User: What am I starting from, and how does it sit? The target is a Bacteroidota riboflavin kinase, possibly just one domain of it.

Target: MKVEAVIKQGHGVASGKAKDPRYPKGTLQAQSQHFSQKGLDLSPYFLGTINLDIAPFSFKILHPKHFLENINWSRFIPPENFYFFDVSLHINENSYKGLIYMPDPATKAEHFQNPTILELLLPKIDGLNYGDAVTIEVDDEQIELKKTLEKPDQK

Starting minibinder: MELSDEELDRITDSREILRYIRARFGDDFDGFVDFHLRSRRRLGLSEQGKVHEYARDRYFHELSAEQQVRLVAAVDADDAQ

This is the structural model for those sequences.
Amino acid sequence: MKVEAVIKQGHGVASGKAKDPRYPKGTLQAQSQHFSQKGLDLSPYFLGTINLDIAPFSFKILHPKHFLENINWSRFIPPENFYFFDVSLHINENSYKGLIYMPDPATKAEHFQNPTILELLLPKIDGLNYGDAVTIEVDDEQIELKKTLEKPDQK
Amino acid sequence: MELSDEELDRITDSREILRYIRARFGDDFDGFVDFHLRSRRRLGLSEQGKVHEYARDRYFHELSAEQQVRLVAAVDADDAQ
């Protein structure tokens, strides 16, 4: 399934640009060896995420490509679960394969997350700007992207 | 208003713990540091410890850059003992 999305500025937590003293090189760098020990190698990807706003779509987890449980990657928070889904990003006649990176929503209160934001692990891509429109393509067996149904209009 | 450990441990929603932290420690950073270290030692990796840690992780982002550095240093010093 293909969905239009907009590149959004994140907080820089994954890459370390947020300057969080708990994770000076970012959360992905801190997590990567733990993912590797569970069989997921992030070396093909830039160690940072591209944040995409998929509104008006939201997501429903089906059968993730990888589901890594109980990853104890931080001295400051409890072990977390992580979902990964195959994704392709299409921009300017180019296509890039990567993964949707999703810390388990069930371990965070719904009020702490925006359900229309997806984080993507991709190879380094030059020339991306905040506000750029892109198309993403997901595997419908792994994750469902779905518009919120509107009530019938009253006339 | 200050809640006992037993009262806090009956709270299963991280949002309620976060509201308590904001109300109790919003102008008392040293008190928050003490609360954080005591809760961390007391609860560890228990299910209630997870609820508290998620709330404190969210609150961490509300701290100033200086306070964040000081909290990390306090955790490091506590772990070294």

Advisor: The binder lies against target loops, mainly through helices 4 and 5. Its K50, E53 and Y54 meet target P78, while its F60, Q68, V69 and V72 gather around target P21. Binder V72 and V75 touch target F76. Salt bridges join binder D57 to target R22, and binder D76 and D79 to target R75. All structures and outcomes here reflect a model's predictions, not laboratory measurements.

User: Each step mutates the parent sequence, meaning the best binder so far. What do K50M and Y54A in helix 4 do?

Advisor: The variant is far inferior by the score. Both original residues rest on target P78, and Y54 also reaches target T107. The new pose is uncertain, perhaps because alanine leaves much of the proline uncovered, though either mutation could be responsible.

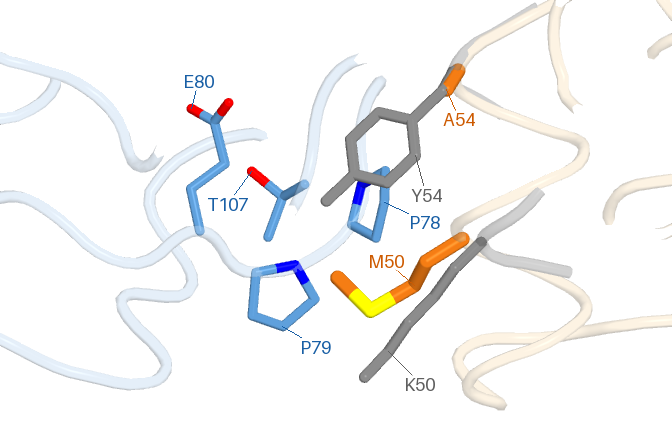
Y54A and K50M laid on the parent pose near target P78 and T107, with old side chains gray, new ones orange and target residues blue. Each close-up shows one of several predicted models, with close polar atoms joined by dashes; the discussion ignores those that don't recur across predictions.

User: What about S14L, K50L, Y54V and F60V?

Advisor: A much weaker binder is expected, with no reliable placement. S14, in helix 2, has no stable contact to lose, but the others cover target P78, P21 and R22. Trading two aromatic rings for valines may remove too much surface.

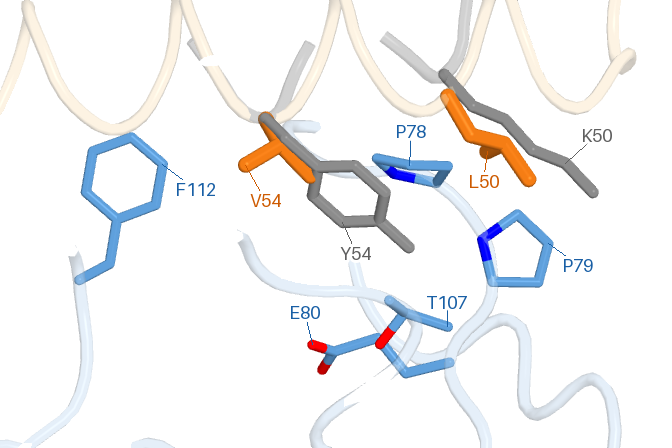
Y54V and K50L overlaid on the parent pose near target P78 and T107.

User: And L45A, in a loop, with H52M in helix 4?

Advisor: This pair is superior by the score and becomes the parent sequence. L45 only grazes target P79, and neither A45 nor residue 52, old or new, holds a steady contact. The contacts do not explain the gain.

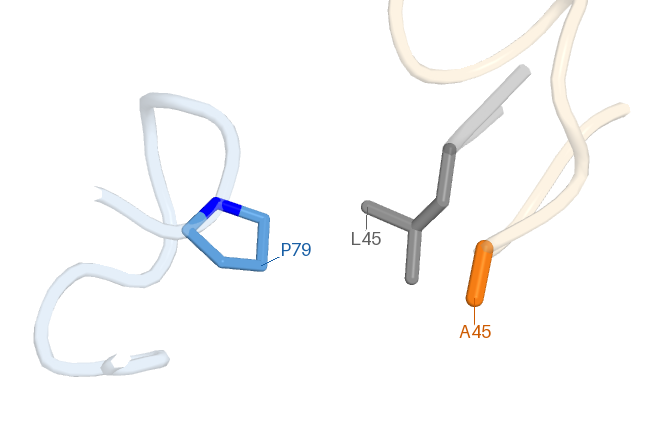
L45A beside target P79.

User: How do V51I and H61F fare in helix 4?

Advisor: They are expected to weaken binding, so the parent sequence stays. Position 51 makes no lasting contact either way. H61 brushes target R22, and phenylalanine brushes target D20 too. A nonpolar ring may suit those charged neighbors poorly, but its effect is not isolated.

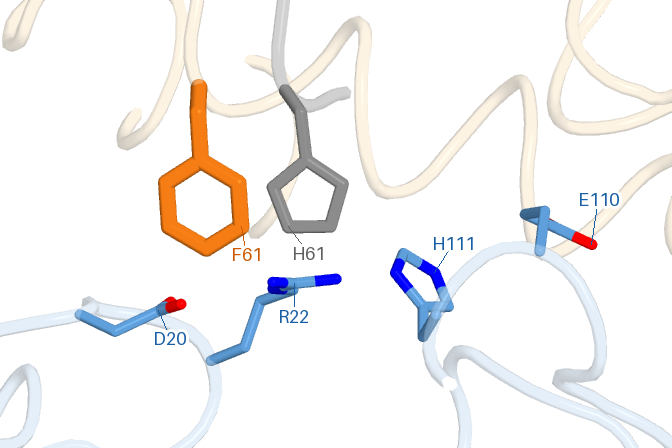
H61F near target D20 and R22.

User: Suppose I combine E53L, F60Y, H61Y and V69W.

Advisor: By the score, that is greatly inferior. In the parent sequence, E53 lies against target I77 and P78, F60 against target D20, P21 and R22, and V69 against target P21, with H61 at the edge. No dependable pose emerges. Three bulkier residues near one loop could crowd it.

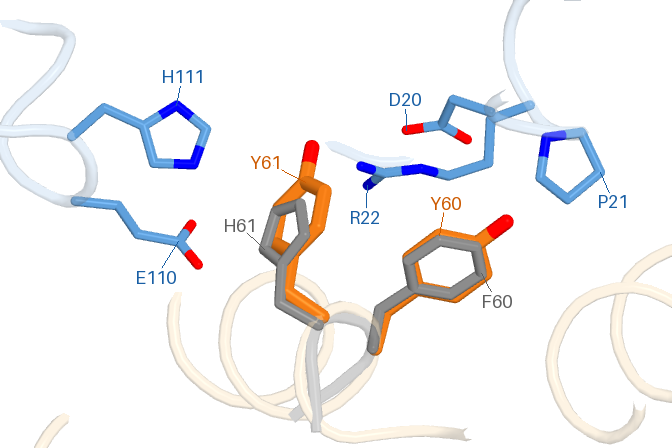
F60Y and H61Y superimposed on the parent pose by target D20, P21 and R22.

User: What happens with Q68W and V69Y in helix 5?

Advisor: Predicted binding is far weaker. Q68 and V69 both touch target P21, and the variant cannot be placed with confidence. Aromatic rings often stack well on proline, but these two together may not have room.

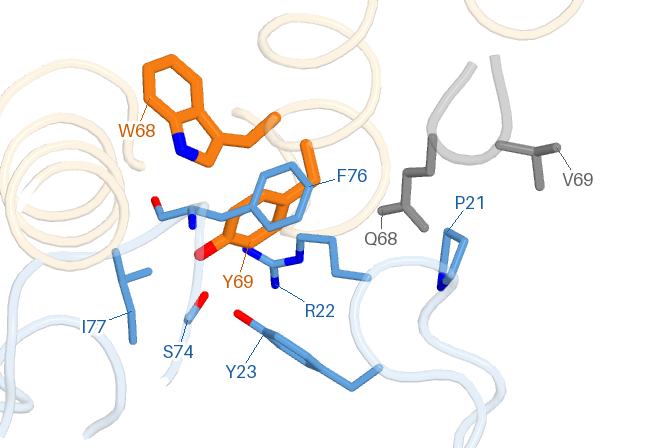
V69Y and Q68W laid on the parent pose near target P21 and R22.

User: Next, R40Q, F60K, V69Q and V72I?

Advisor: The result is markedly inferior by the score, and its pose is unresolved. R40, in helix 3, only skims target R75, but the other three form a nonpolar patch over target P21. Lysine and glutamine make that patch polar, and the lysine may also repel target R22.

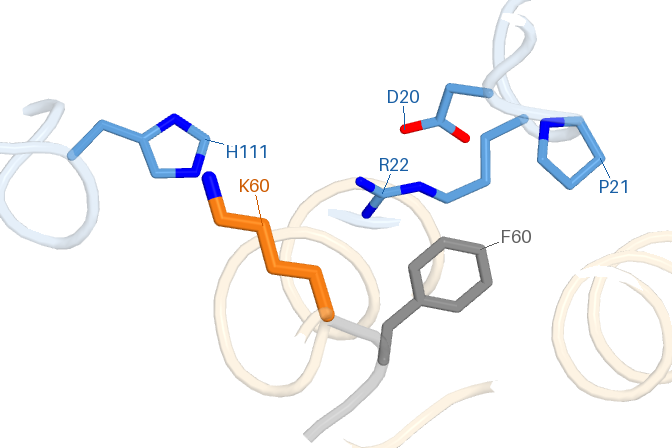
F60K overlaid on the parent pose near target D20, P21 and R22.

User: Take K50T, E53I, R58S and F60L, all in helix 4.

Advisor: Expect a much weaker binder. K50 and E53 meet target P78, F60 covers target P21, and R58 lightly touches target A109 and E110. The model finds no convincing arrangement. Shorter side chains may fall short of the loops, and threonine and serine are less favorable in a helix.

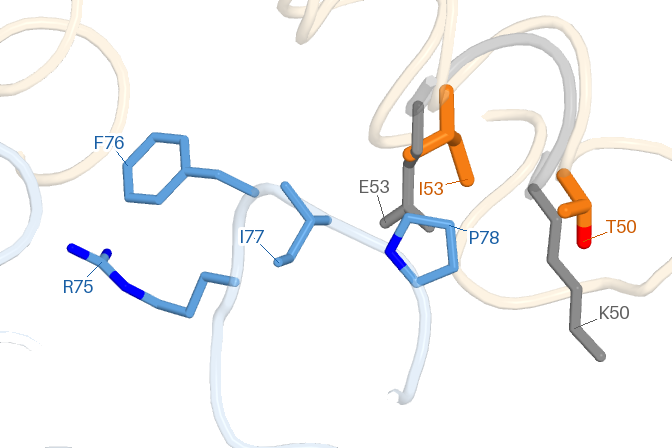
E53I and K50T placed on the parent pose beside target I77 and P78.

User: What of R40V, D57Y, V75E and D76E?

Advisor: These are far inferior by the score, leaving no trustworthy pose. D57Y removes the charge that pairs with target R22, V75E puts a charge against target F76, and D76E lengthens a partner of target R75. Any of these could cost more than losing R40's marginal contact.

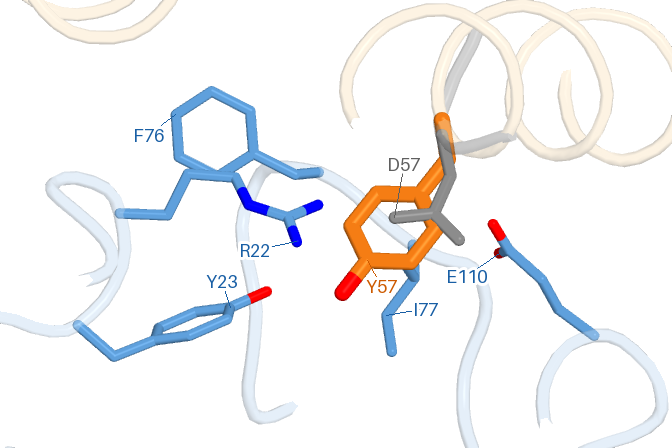
D57Y laid on the parent pose near target R22 and I77.

User: And Q68W with D79W, both in helix 5?

Advisor: Binding is expected to be much weaker. Q68 rests on target P21 and D79 pairs with target R75, whereas the variant's placement is uncertain. Tryptophan cannot keep that salt bridge. Q68W also appears in an earlier setback, but is never tried alone.

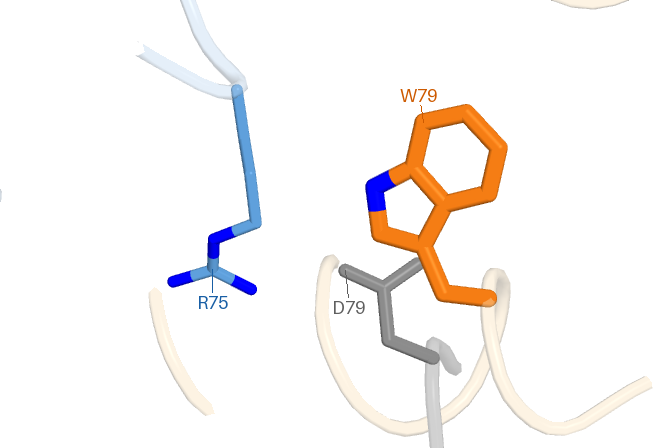
D79W superimposed on the parent pose beside target R75.

User: What does E53M do by itself?

Advisor: It is far superior by the score and is carried forward. Methionine keeps glutamate's contacts with target I77 and P78 and adds target F76. A flexible, uncharged side chain probably suits this greasy stretch better than a carboxylate that prefers water. Elsewhere, binder R15 gains contact with target E110, and binder V72 loses target F76.

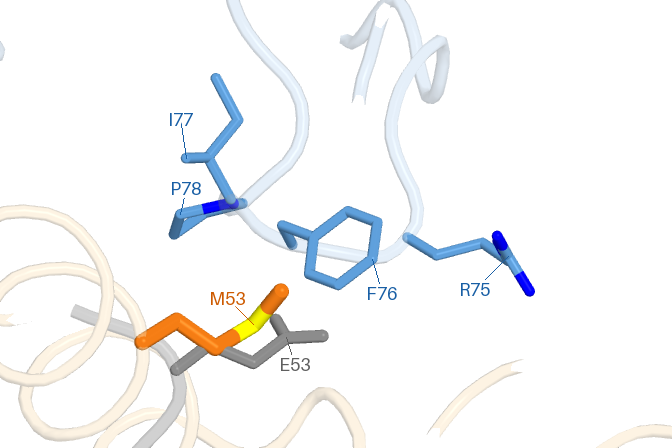
E53M beside target F76, I77 and P78.

User: How about M52H and Y54R?

Advisor: The score is essentially level, so the parent sequence stands. Position 52 still has no steady contact, and binder R15 loses target E110. Arginine lies on target P78 as tyrosine does, suggesting that its long stem can stand in for the ring.

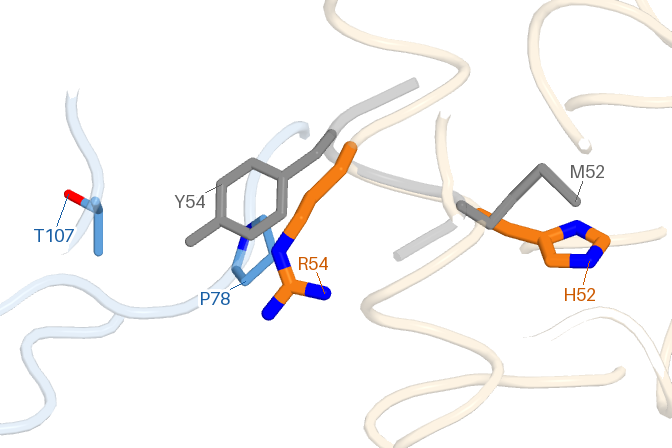
Y54R and M52H with target P78 and T107.

User: Now Y54R together with A45L, Q48P and A65Y?

Advisor: This is expected to be a stronger binder and becomes the parent sequence. The restored L45 sits on target P79, and Y65 in helix 5 reaches target P21, where neither alanine holds a contact. R54 stays on target P78, position 48 in helix 4 remains without a steady partner, and binder R15 loses target E110. Extra proline coverage may help, but no single mutation can take the credit.

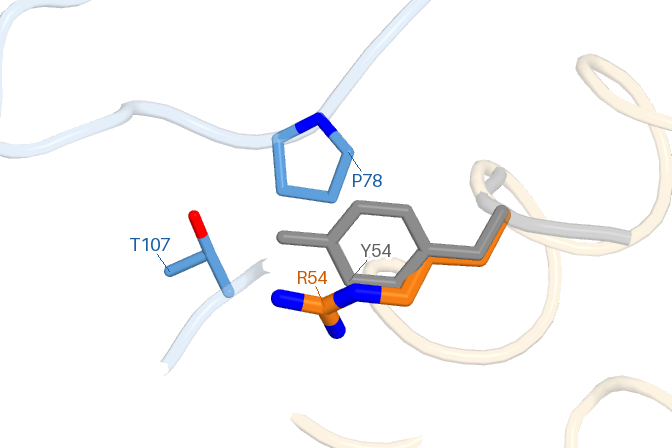
Y54R near target P78 and T107.

User: What if I then make Y65K?

Advisor: Predicted binding is about the same, and Y65 stays. Lysine exchanges the ring's contact with target P21 for a hydrogen bond to the backbone of target K19. The two interactions may be of similar value.

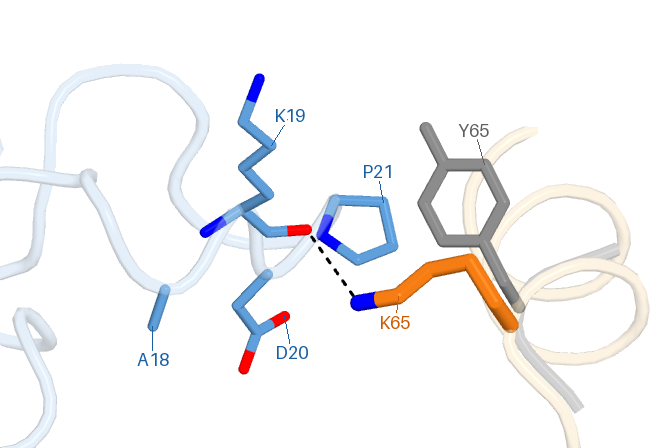
Y65K beside target K19 and P21.

User: And R54F?

Advisor: It is comparable by the score, so R54 remains. Phenylalanine keeps target P78 and adds target A109, without a clear benefit. Covering the proline seems to matter more here than charge.

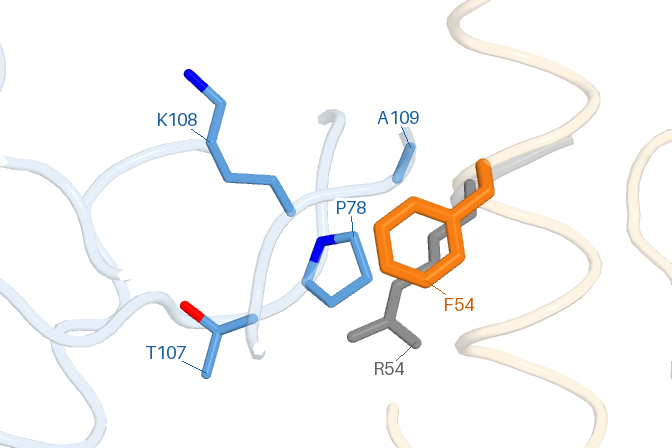
R54F near target P78 and A109.

User: What follows from M53W and V75E?

Advisor: A far weaker binder is predicted, without a settled pose. M53 fits against target F76, I77 and P78, and V75 also touches target F76. The rigid tryptophan may be too bulky, or glutamate may be unwelcome beside the target's ring. This pair cannot separate the two.

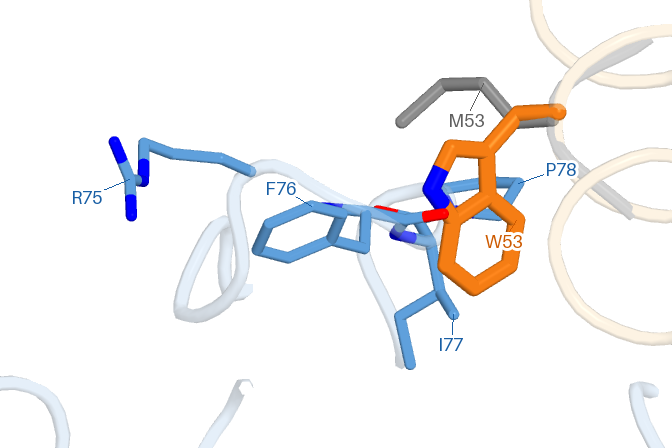
M53W laid on the parent pose by target F76, I77 and P78.

User: Consider M53G, R54T, V72Q and D76N.

Advisor: That set is greatly inferior by the score, and its position on the target is unclear. Glycine removes the side chain covering target F76, I77 and P78, while threonine shortens the reach to target P78. Glutamine adds polarity by target P21, and asparagine removes a charge paired with target R75. Several losses may add up.

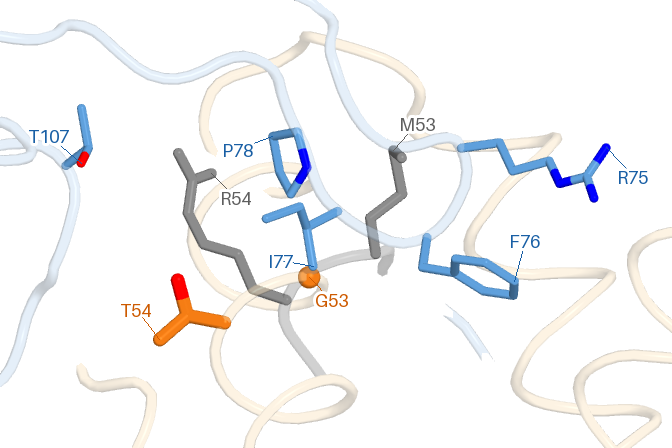
M53G and R54T near target F76, I77 and P78.

User: Which design comes out best overall?

Advisor: The one carrying Q48P, H52M, E53M, Y54R and A65Y relative to the start. It is far superior to the start by the score, and its interface is predicted with confidence.

Final sequence: MELSDEELDRITDSREILRYIRARFGDDFDGFVDFHLRSRRRLGLSEPGKVMMRARDRYFHELSYEQQVRLVAAVDADDAQ

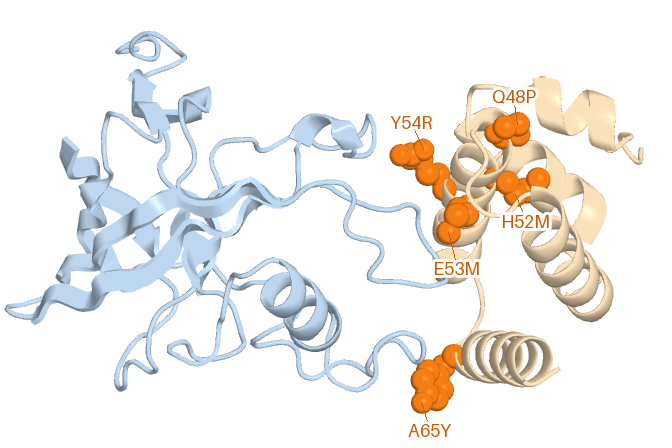
The final complex, with the target pale blue, the binder pale orange and side chains that differ from the start as orange spheres.

User: So what does this target want from a binder?

Advisor: The predictions favor nonpolar cover for two loop patches, flanked by acidic partners for the target's arginines. On target F76, I77 and P78, the clearest preference is methionine over glutamate at binder position 53. Binder K50, V75 and L45 surround that patch, and position 54 appears to accept a large side chain such as tyrosine, arginine or phenylalanine.

Around target P21, the favored design keeps binder F60, Q68, V69 and V72, while position 65 takes tyrosine or lysine. Binder D57 forms a salt bridge and H61 a hydrogen bond with target R22. Binder D76 and D79 pair with target R75, although binder R40 leaves a like charge nearby.

The predictions disfavor combinations that shrink the residues covering the prolines, crowd positions 68 and 69 with aromatics, put charge on the nonpolar patches or remove the salt bridges. Those warnings come from grouped mutations, so each is less certain than the preference for M53.